Reshaping a minibinder against an LPS-assembly lipoprotein

The starting design is a 63-residue minibinder that lays two helices across strands and a loop of its target, an LPS-assembly lipoprotein from Amorphus. All structures and binding effects described here are computed, and none is measured.

Target sequence: MSSPEAQPFSRARTWTRLAAAALVVGFGAAALSGCQVRPLYADLSPGSESSVQAQLKQVSVAGGGGLQMQQFRKELIFRFYGGGSDPTSPLYRLTYTTSSQSASLAVPVQVDEPSAVSTILSVDFALIEISSGLTLLTGTSFASASYDYSSQRFANTRAAEDAQRRVAVSVAQDVANRIAAYFAAAESR

Starting binder: SRKMKKMRKLIEQMRQLARIIMQMMKILKKNGGPNSEQMKRQIRQYMRTLMKKMQVLRQLARQ

The predicted pose of the binder on its target:
Amino acid sequence: MSSPEAQPFSRARTWTRLAAAALVVGFGAAALSGCQVRPLYADLSPGSESSVQAQLKQVSVAGGGGLQMQQFRKELIFRFYGGGSDPTSPLYRLTYTTSSQSASLAVPVQVDEPSAVSTILSVDFALIEISSGLTLLTGTSFASASYDYSSQRFANTRAAEDAQRRVAVSVAQDVANRIAAYFAAAESR
Amino acid sequence: SRKMKKMRKLIEQMRQLARIIMQMMKILKKNGGPNSEQMKRQIRQYMRTLMKKMQVLRQLARQ
């Protein structure tokens, strides 16, 4: 007997999967947008120390090798302790692993023209409560900077060092802000 | 040869830039830091640069 003709678009699943993949990539990028938290100082009255600041002072920052990591650690310590001493009996430990990379942005047309170099720093971090060993917060912070690369060797060295410092400071600011926000959220419970 | 030296240098620069792009995309997927839109704009800029380098590489290969 005759079979009824049902459906024309069996290949539509292939296009649906491709559309879904594109949506996942685009939506994933949008879903990765950070939420805005209240600025840390909005919870601080002038001349008083919040419990967030007191908790930041109890965070031990792991050491790192190399100049860029020393700059990163120095910026974190300044934000946590405000120029004070490292904690003697810290309650928390901040650990991290890092990746630093550079790439030329030049399109090779002329050799004597300034070329741009991009440098990036990526930090995977974990905040650990020392008494329990529990991981309280994890995240990845990223920053990039670029500088002009020219035939002037001393200018290039200074520009590279400045770019490396800028990304280290920027990543440290982001890590510090995320840890402060974590403490602020815990405080409001 | 000089042509081959130029091509190898350009290929290495393209590999370095592609590695940065892939790492940035991995970070975007993994978490959504407060600078996600800035990072997306930067990825697009790097992708355009990578495509320009690829065009130069194709021109060198035809010579």

The binder's first helix runs from target P108 past A103 and I120 to T140 and F142. Its second touches target F142, S144, S118 and the loop around L105. Below, contacts numbered 99 or higher are the target's, and all swaps are in the binder. Each variant is compared with the reference, the best design so far.

1. What do Q16P and R19P do, given that Q16 rests on target A103 and R19 grazes Q101? Prediction: affinity falls, and the model cannot place the binder reliably. Proline lacks the backbone NH that a helix needs, so these swaps probably disrupt the first helix.

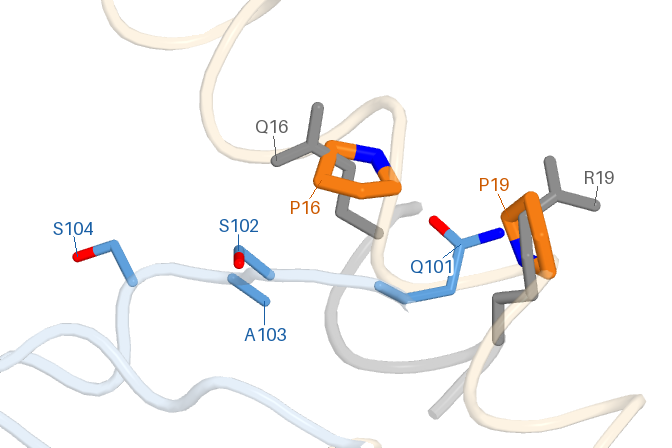
Q16P and R19P near target Q101 and A103, with old side chains gray, new ones orange and target residues blue. The close-ups each come from a single predicted structure, whose polar contacts are dashed; the text counts only contacts that most of the models share.

2. N31, in the binder's loop, hydrogen-bonds to the backbone of target T140; how does N31V fare? Prediction: binding stays about level, so the reference stands. Valine finds no lasting contact, which suggests the hydrogen bond contributes little here.

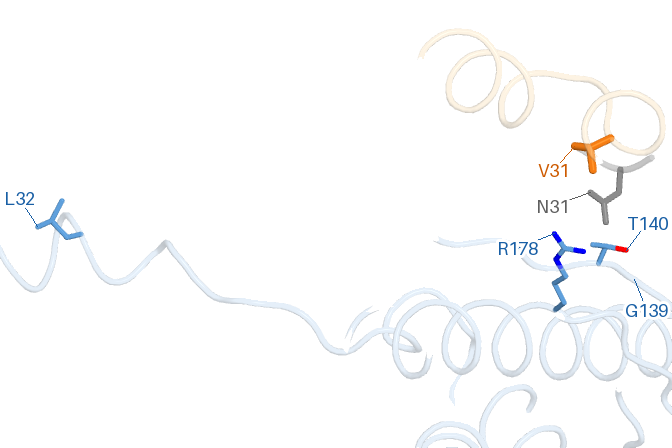
N31V beside target G139 and T140.

3. What if N31V comes with K40R and Y46H? K40 has no regular partner, while Y46 lies against target L105 and S118 and hydrogen-bonds to the latter. Prediction: the combination impairs binding, leaving the pose uncertain. N31V alone is tolerated, which points toward the other swaps or their interplay.

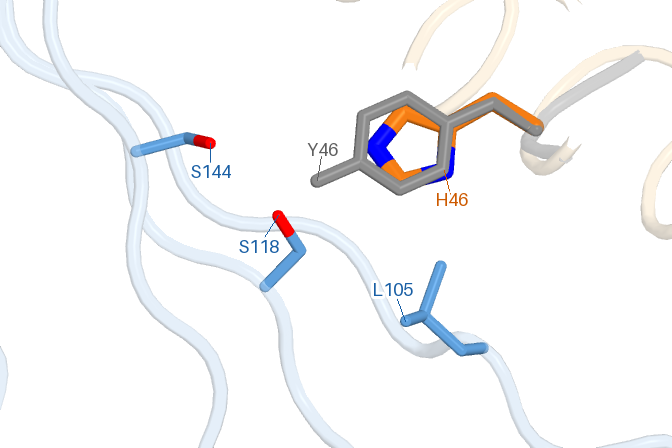
Y46H, overlaid on the earlier pose, with target L105, S118 and S144.

4. Q23 hydrogen-bonds to target S99 and Q101, and E37 has no consistent contact; what follows from Q23V with E37Q? Prediction: affinity rises, and this variant becomes the reference. V23 meets target I120, while Q37 remains unengaged. Nonpolar packing may be worth more than the exposed hydrogen bonds, though neither swap is tested alone.

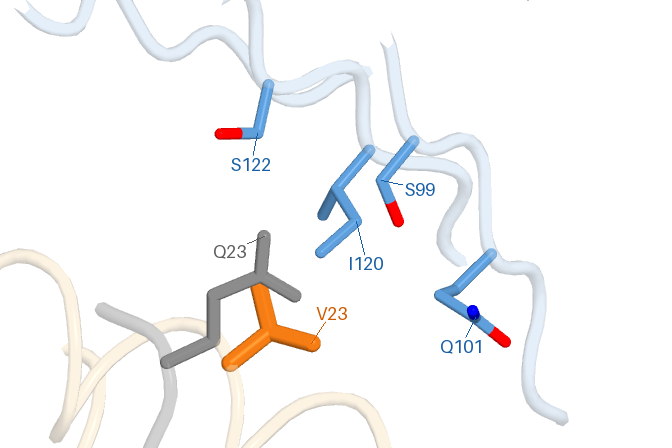
Q23V among target S99, Q101, I120 and S122.

5. With R19 brushing target Q101 and V23 against I120, how do R19K and V23F perform? Prediction: the effect is negative. K19 still skims Q101, and F23 spreads over S99, Q101, I120 and S122. Binder L17, M24 and I27 lose their respective contacts with A103, F142 and T140, so the ring may be accommodated at its neighbors' expense.

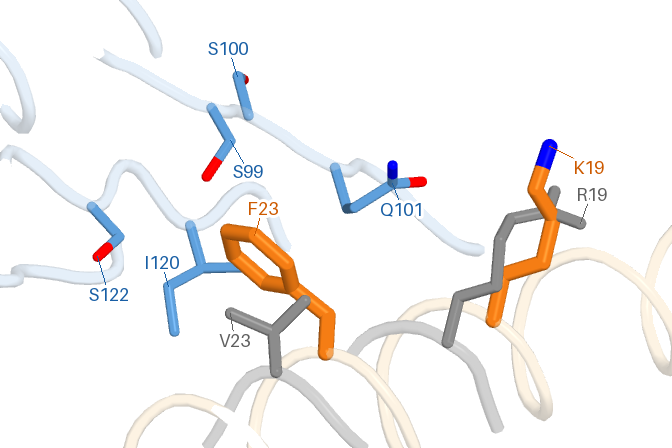
V23F and R19K near target S99, Q101, I120 and S122.

6. What about V23F alone, again replacing the valine on target I120? Prediction: binding weakens, and no dependable pose emerges. Phenylalanine is thus unfavorable in this reference even without R19K.

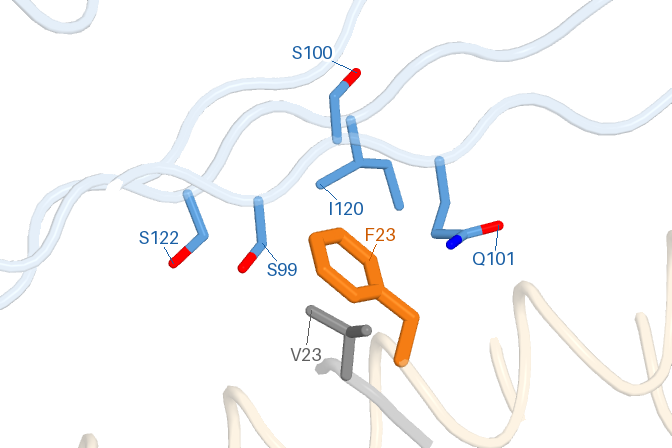
V23F with target S99, Q101, I120 and S122.

7. I20 covers target Q101, S102, A103 and I120, while N35 and Q38 lack stable partners; what do I20L, N35R and Q38R bring? Prediction: a gain, and all three are carried forward. L20 keeps its predecessor's contacts except S102, and R38 stays free. R35 lies against target F142 and hydrogen-bonds to its backbone, while binder Q42 loses its bond to S144. Arginine's reach may supply a new anchor, and leucine suits a helix, but their shares cannot be separated.

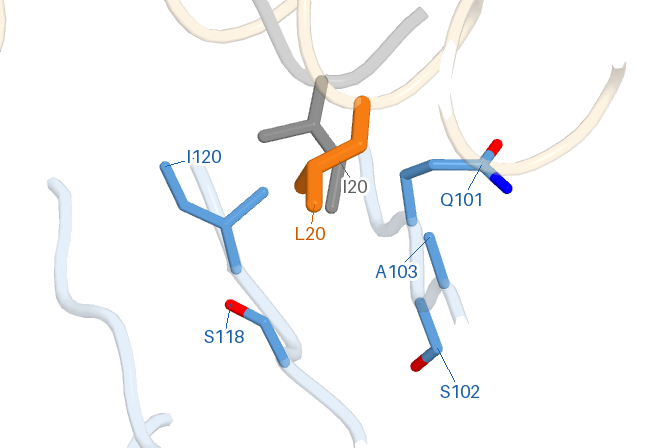
I20L against target Q101, A103 and I120.

8. L20 sits on target Q101, A103 and I120, and K30 touches T140 and forms a salt bridge with D124; how do L20F and K30E compare? Prediction: affinity drops. F20 reaches further, to S102, S118 and T119, but binder Y46 loses its hydrogen bond to S118. E30 bonds to T140 yet brings negative charge close to D124. Crowding, repulsion or both could be responsible.

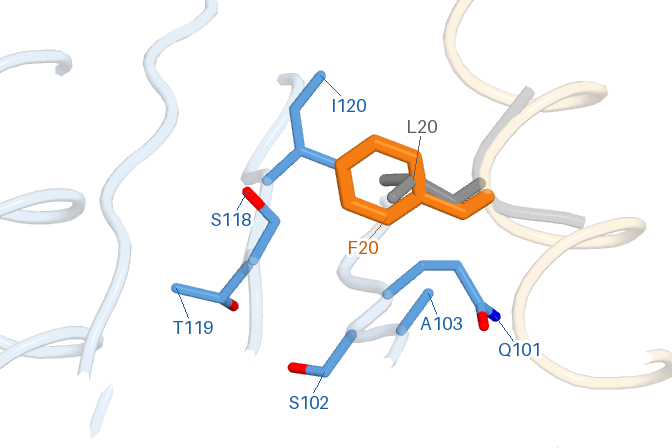
L20F among target Q101, A103, S118, T119 and I120.

9. What happens with L10A, L17E and K52F, whose original residues touch target P108, A103 and V107, respectively? Prediction: a large loss, with no trustworthy pose. Shrinking one leucine and putting a charge in place of another plausibly undermines nonpolar packing, although K52F may contribute too.

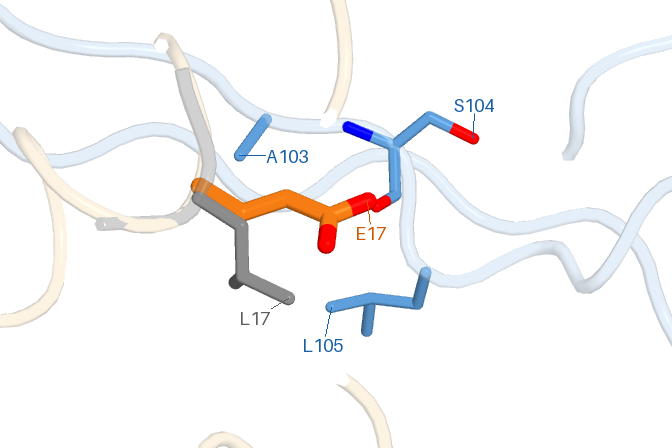
L17E, overlaid on the earlier pose, with target A103, S104 and L105.

10. T49 leans on target L105; does T49V matter? Prediction: affinity is essentially unchanged, and the swap is not kept. Valine has a similar shape and makes the same contact, so threonine's hydroxyl appears dispensable.

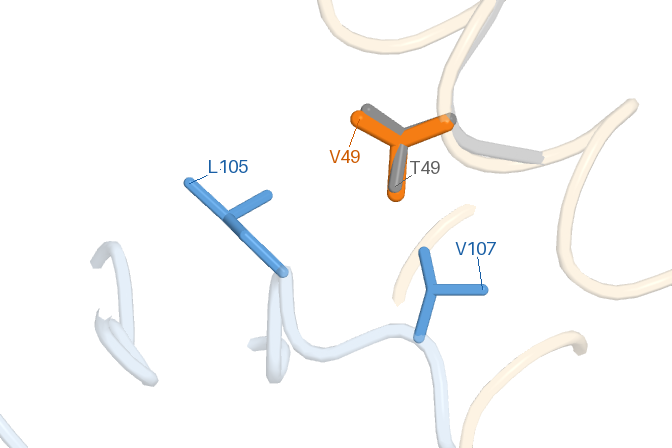
T49V beside target L105 and V107.

11. How does K53Q affect a position that hydrogen-bonds to the backbone of target A106? Prediction: the effect is neutral, and K53 stays. The pose shifts, but Q53 preserves the bond and also touches V107. Donating a hydrogen bond here apparently needs no positive charge.

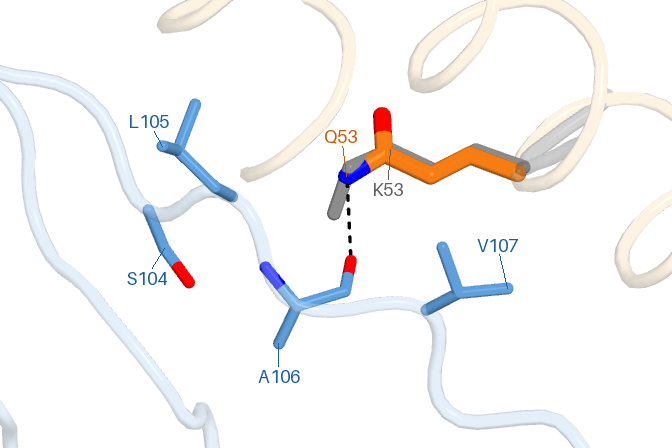
K53Q near target A106 and V107, with the old binder overlaid on the new pose.

12. In the current reference, V23 only skims target S99, Q101 and I120; what does V23F do now? Prediction: it strengthens binding and enters the reference. F23 covers S99, S100, Q101, I120 and S122, binder M24 reaches I120, and Q42 regains its bond to S144. Since variants 5 and 6, the reference has acquired I20L, N35R and Q38R. These may seat the helix so that the ring fills a gap that valine leaves open.

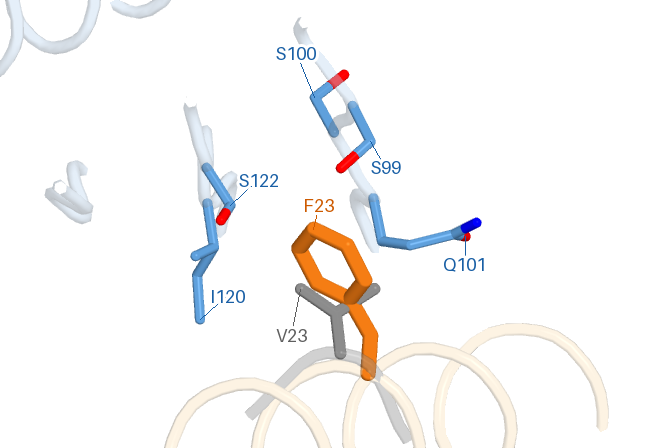
V23F over target S99, S100, Q101, I120 and S122.

13. R35 now forms a salt bridge with target D174, besides packing against F142 and bonding to its backbone; what comes of R35M? Prediction: affinity declines. Methionine retains the packing but neither polar interaction, and binder Y46 loses its packing on S118. This single swap suggests that arginine's charged tip matters.

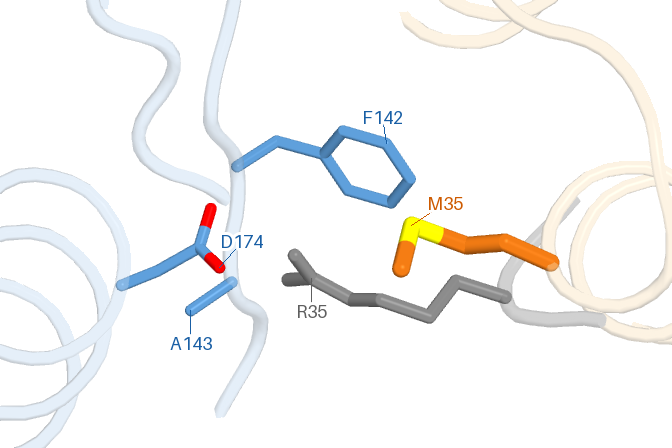
R35M near target F142, A143 and D174.

14. What do S36A, Q42L and Y46H do together? S36 has no settled contact, Q42 hydrogen-bonds to target S144, and Y46 touches L105 and bonds to S118. Prediction: binding improves, making this the reference. A36 stays free, L42 grazes S144, and H46 keeps the L105 contact and S118 bond. Binder L10 now packs against P108 and R35 against R178. Alanine and leucine may stabilize the helix, and since Y46H also appears in the unfavorable variant 3, histidine cannot simply take the credit.

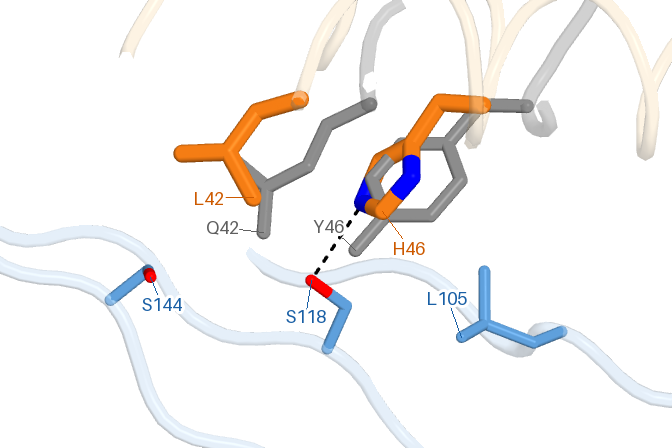
Y46H and Q42L beside target L105, S118 and S144.

15. Q16 touches target A103, L20 spans Q101, A103 and I120, and F23 covers the patch from S99 to S122; where do Q16D, L20A and F23L lead? Prediction: to a loss of affinity. D16 still meets A103, but A20 reaches only Q101, and L23 gives up Q101 and S122. The smaller side chains probably leave this surface underfilled.

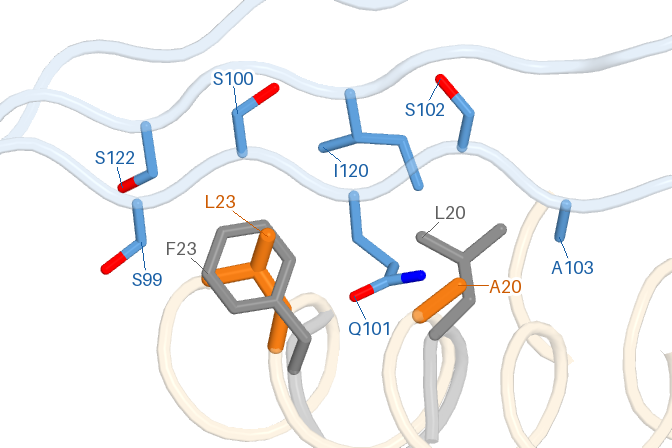
F23L and L20A near target Q101, A103, I120 and S122.

16. K5 has no persistent partner and Q13 rests on target S104; what is the effect of K5R with Q13E? Prediction: binding hardly changes, so neither is adopted. R5 remains unengaged and E13 keeps the S104 contact, suggesting some freedom at these positions.

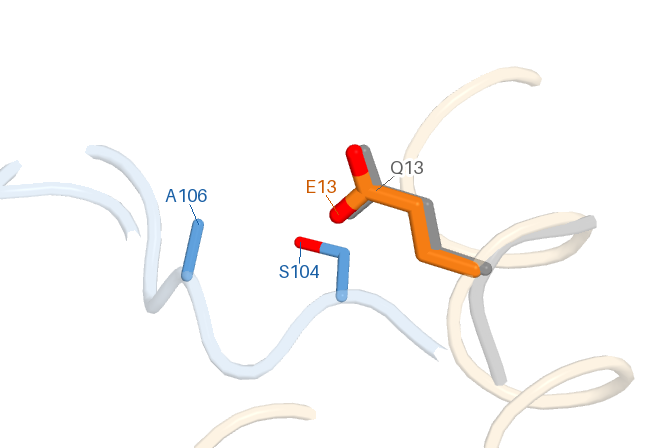
Q13E beside target S104 and A106.

17. What about L20E, R35F and K52L? L20 packs on target Q101, A103 and I120, and K52 on V107. R35 pairs with D174 and lies against F142 and the like-charged R178. Prediction: affinity falls steeply, and the binder's placement is uncertain. Putting a carboxylate against nonpolar residues and removing a salt bridge are both likely costs, though no swap is isolated.

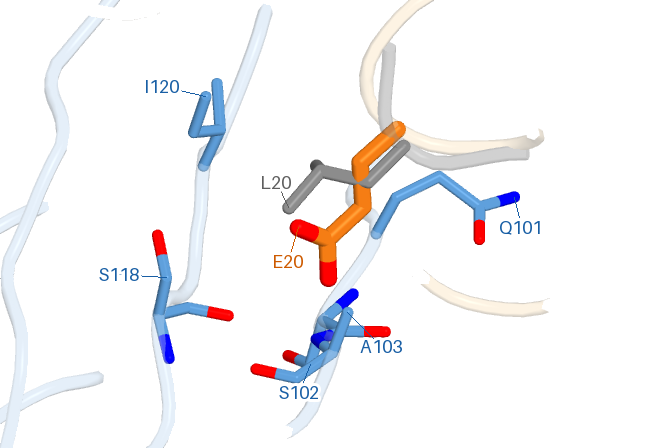
L20E, overlaid on the earlier pose, with target Q101, A103 and I120.

18. L10 contacts target P108, I27 contacts S122 and F142, and K30 touches T140 while pairing with D124; how do L10R, I27V and K30E fare? Prediction: the effect is strongly negative. R10 still touches P108, V27 keeps only F142, and E30 loses the salt bridge and merely brushes T140. Lost charge pairing would fit variant 8 as well, but reduced nonpolar packing may add to the cost.

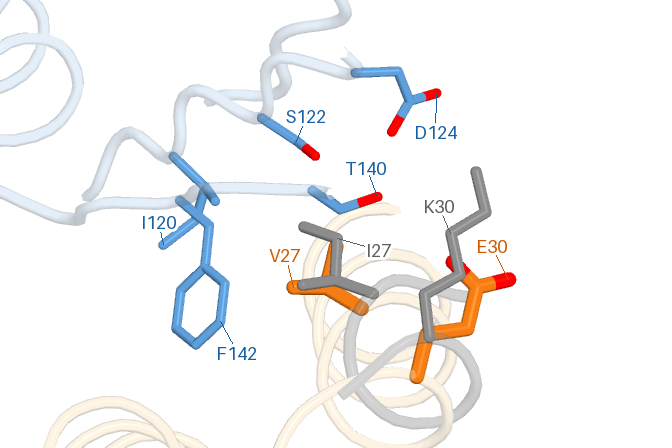
I27V and K30E near target S122, D124, T140 and F142.

The best design overall is variant 14, which carries I20L, Q23F, N35R, S36A, E37Q, Q38R, Q42L and Y46H. Its modelled interface is confident, and it is predicted to bind far better than the start.

Final binder: SRKMKKMRKLIEQMRQLARLIMFMMKILKKNGGPRAQRMKRLIRQHMRTLMKKMQVLRQLARQ

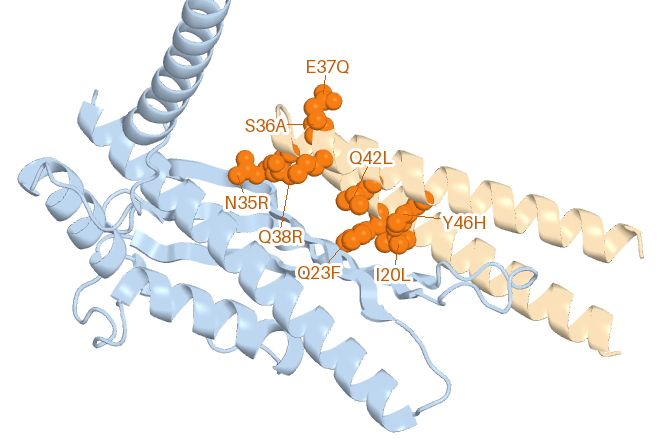
The final complex, with the target pale blue, the binder pale orange and side chains that differ from the start as orange spheres.

Against this target, the predictions favor nonpolar side chains along the first helix: leucine at 20 over target A103 and I120, and phenylalanine at 23 beside it, though the ring helps only with the changes at 20, 35 and 38 in place. The best design also retains L10 and L17 against target P108 and A103, and I27 and M39 against F142. Positive charges are favored facing the target's aspartates, with R35 at D174 and, on less direct evidence, K30 at D124. Near the target's loop, the design keeps hydrogen bonds from 46 to S118 and from 53 to A106, and position 49 accepts threonine or valine.

The predictions disfavor prolines in the first helix and methionine at 35. Judging from combined swaps, they also argue against acidic residues at 17, 20 or 30, and against making position 20 much smaller or bulkier.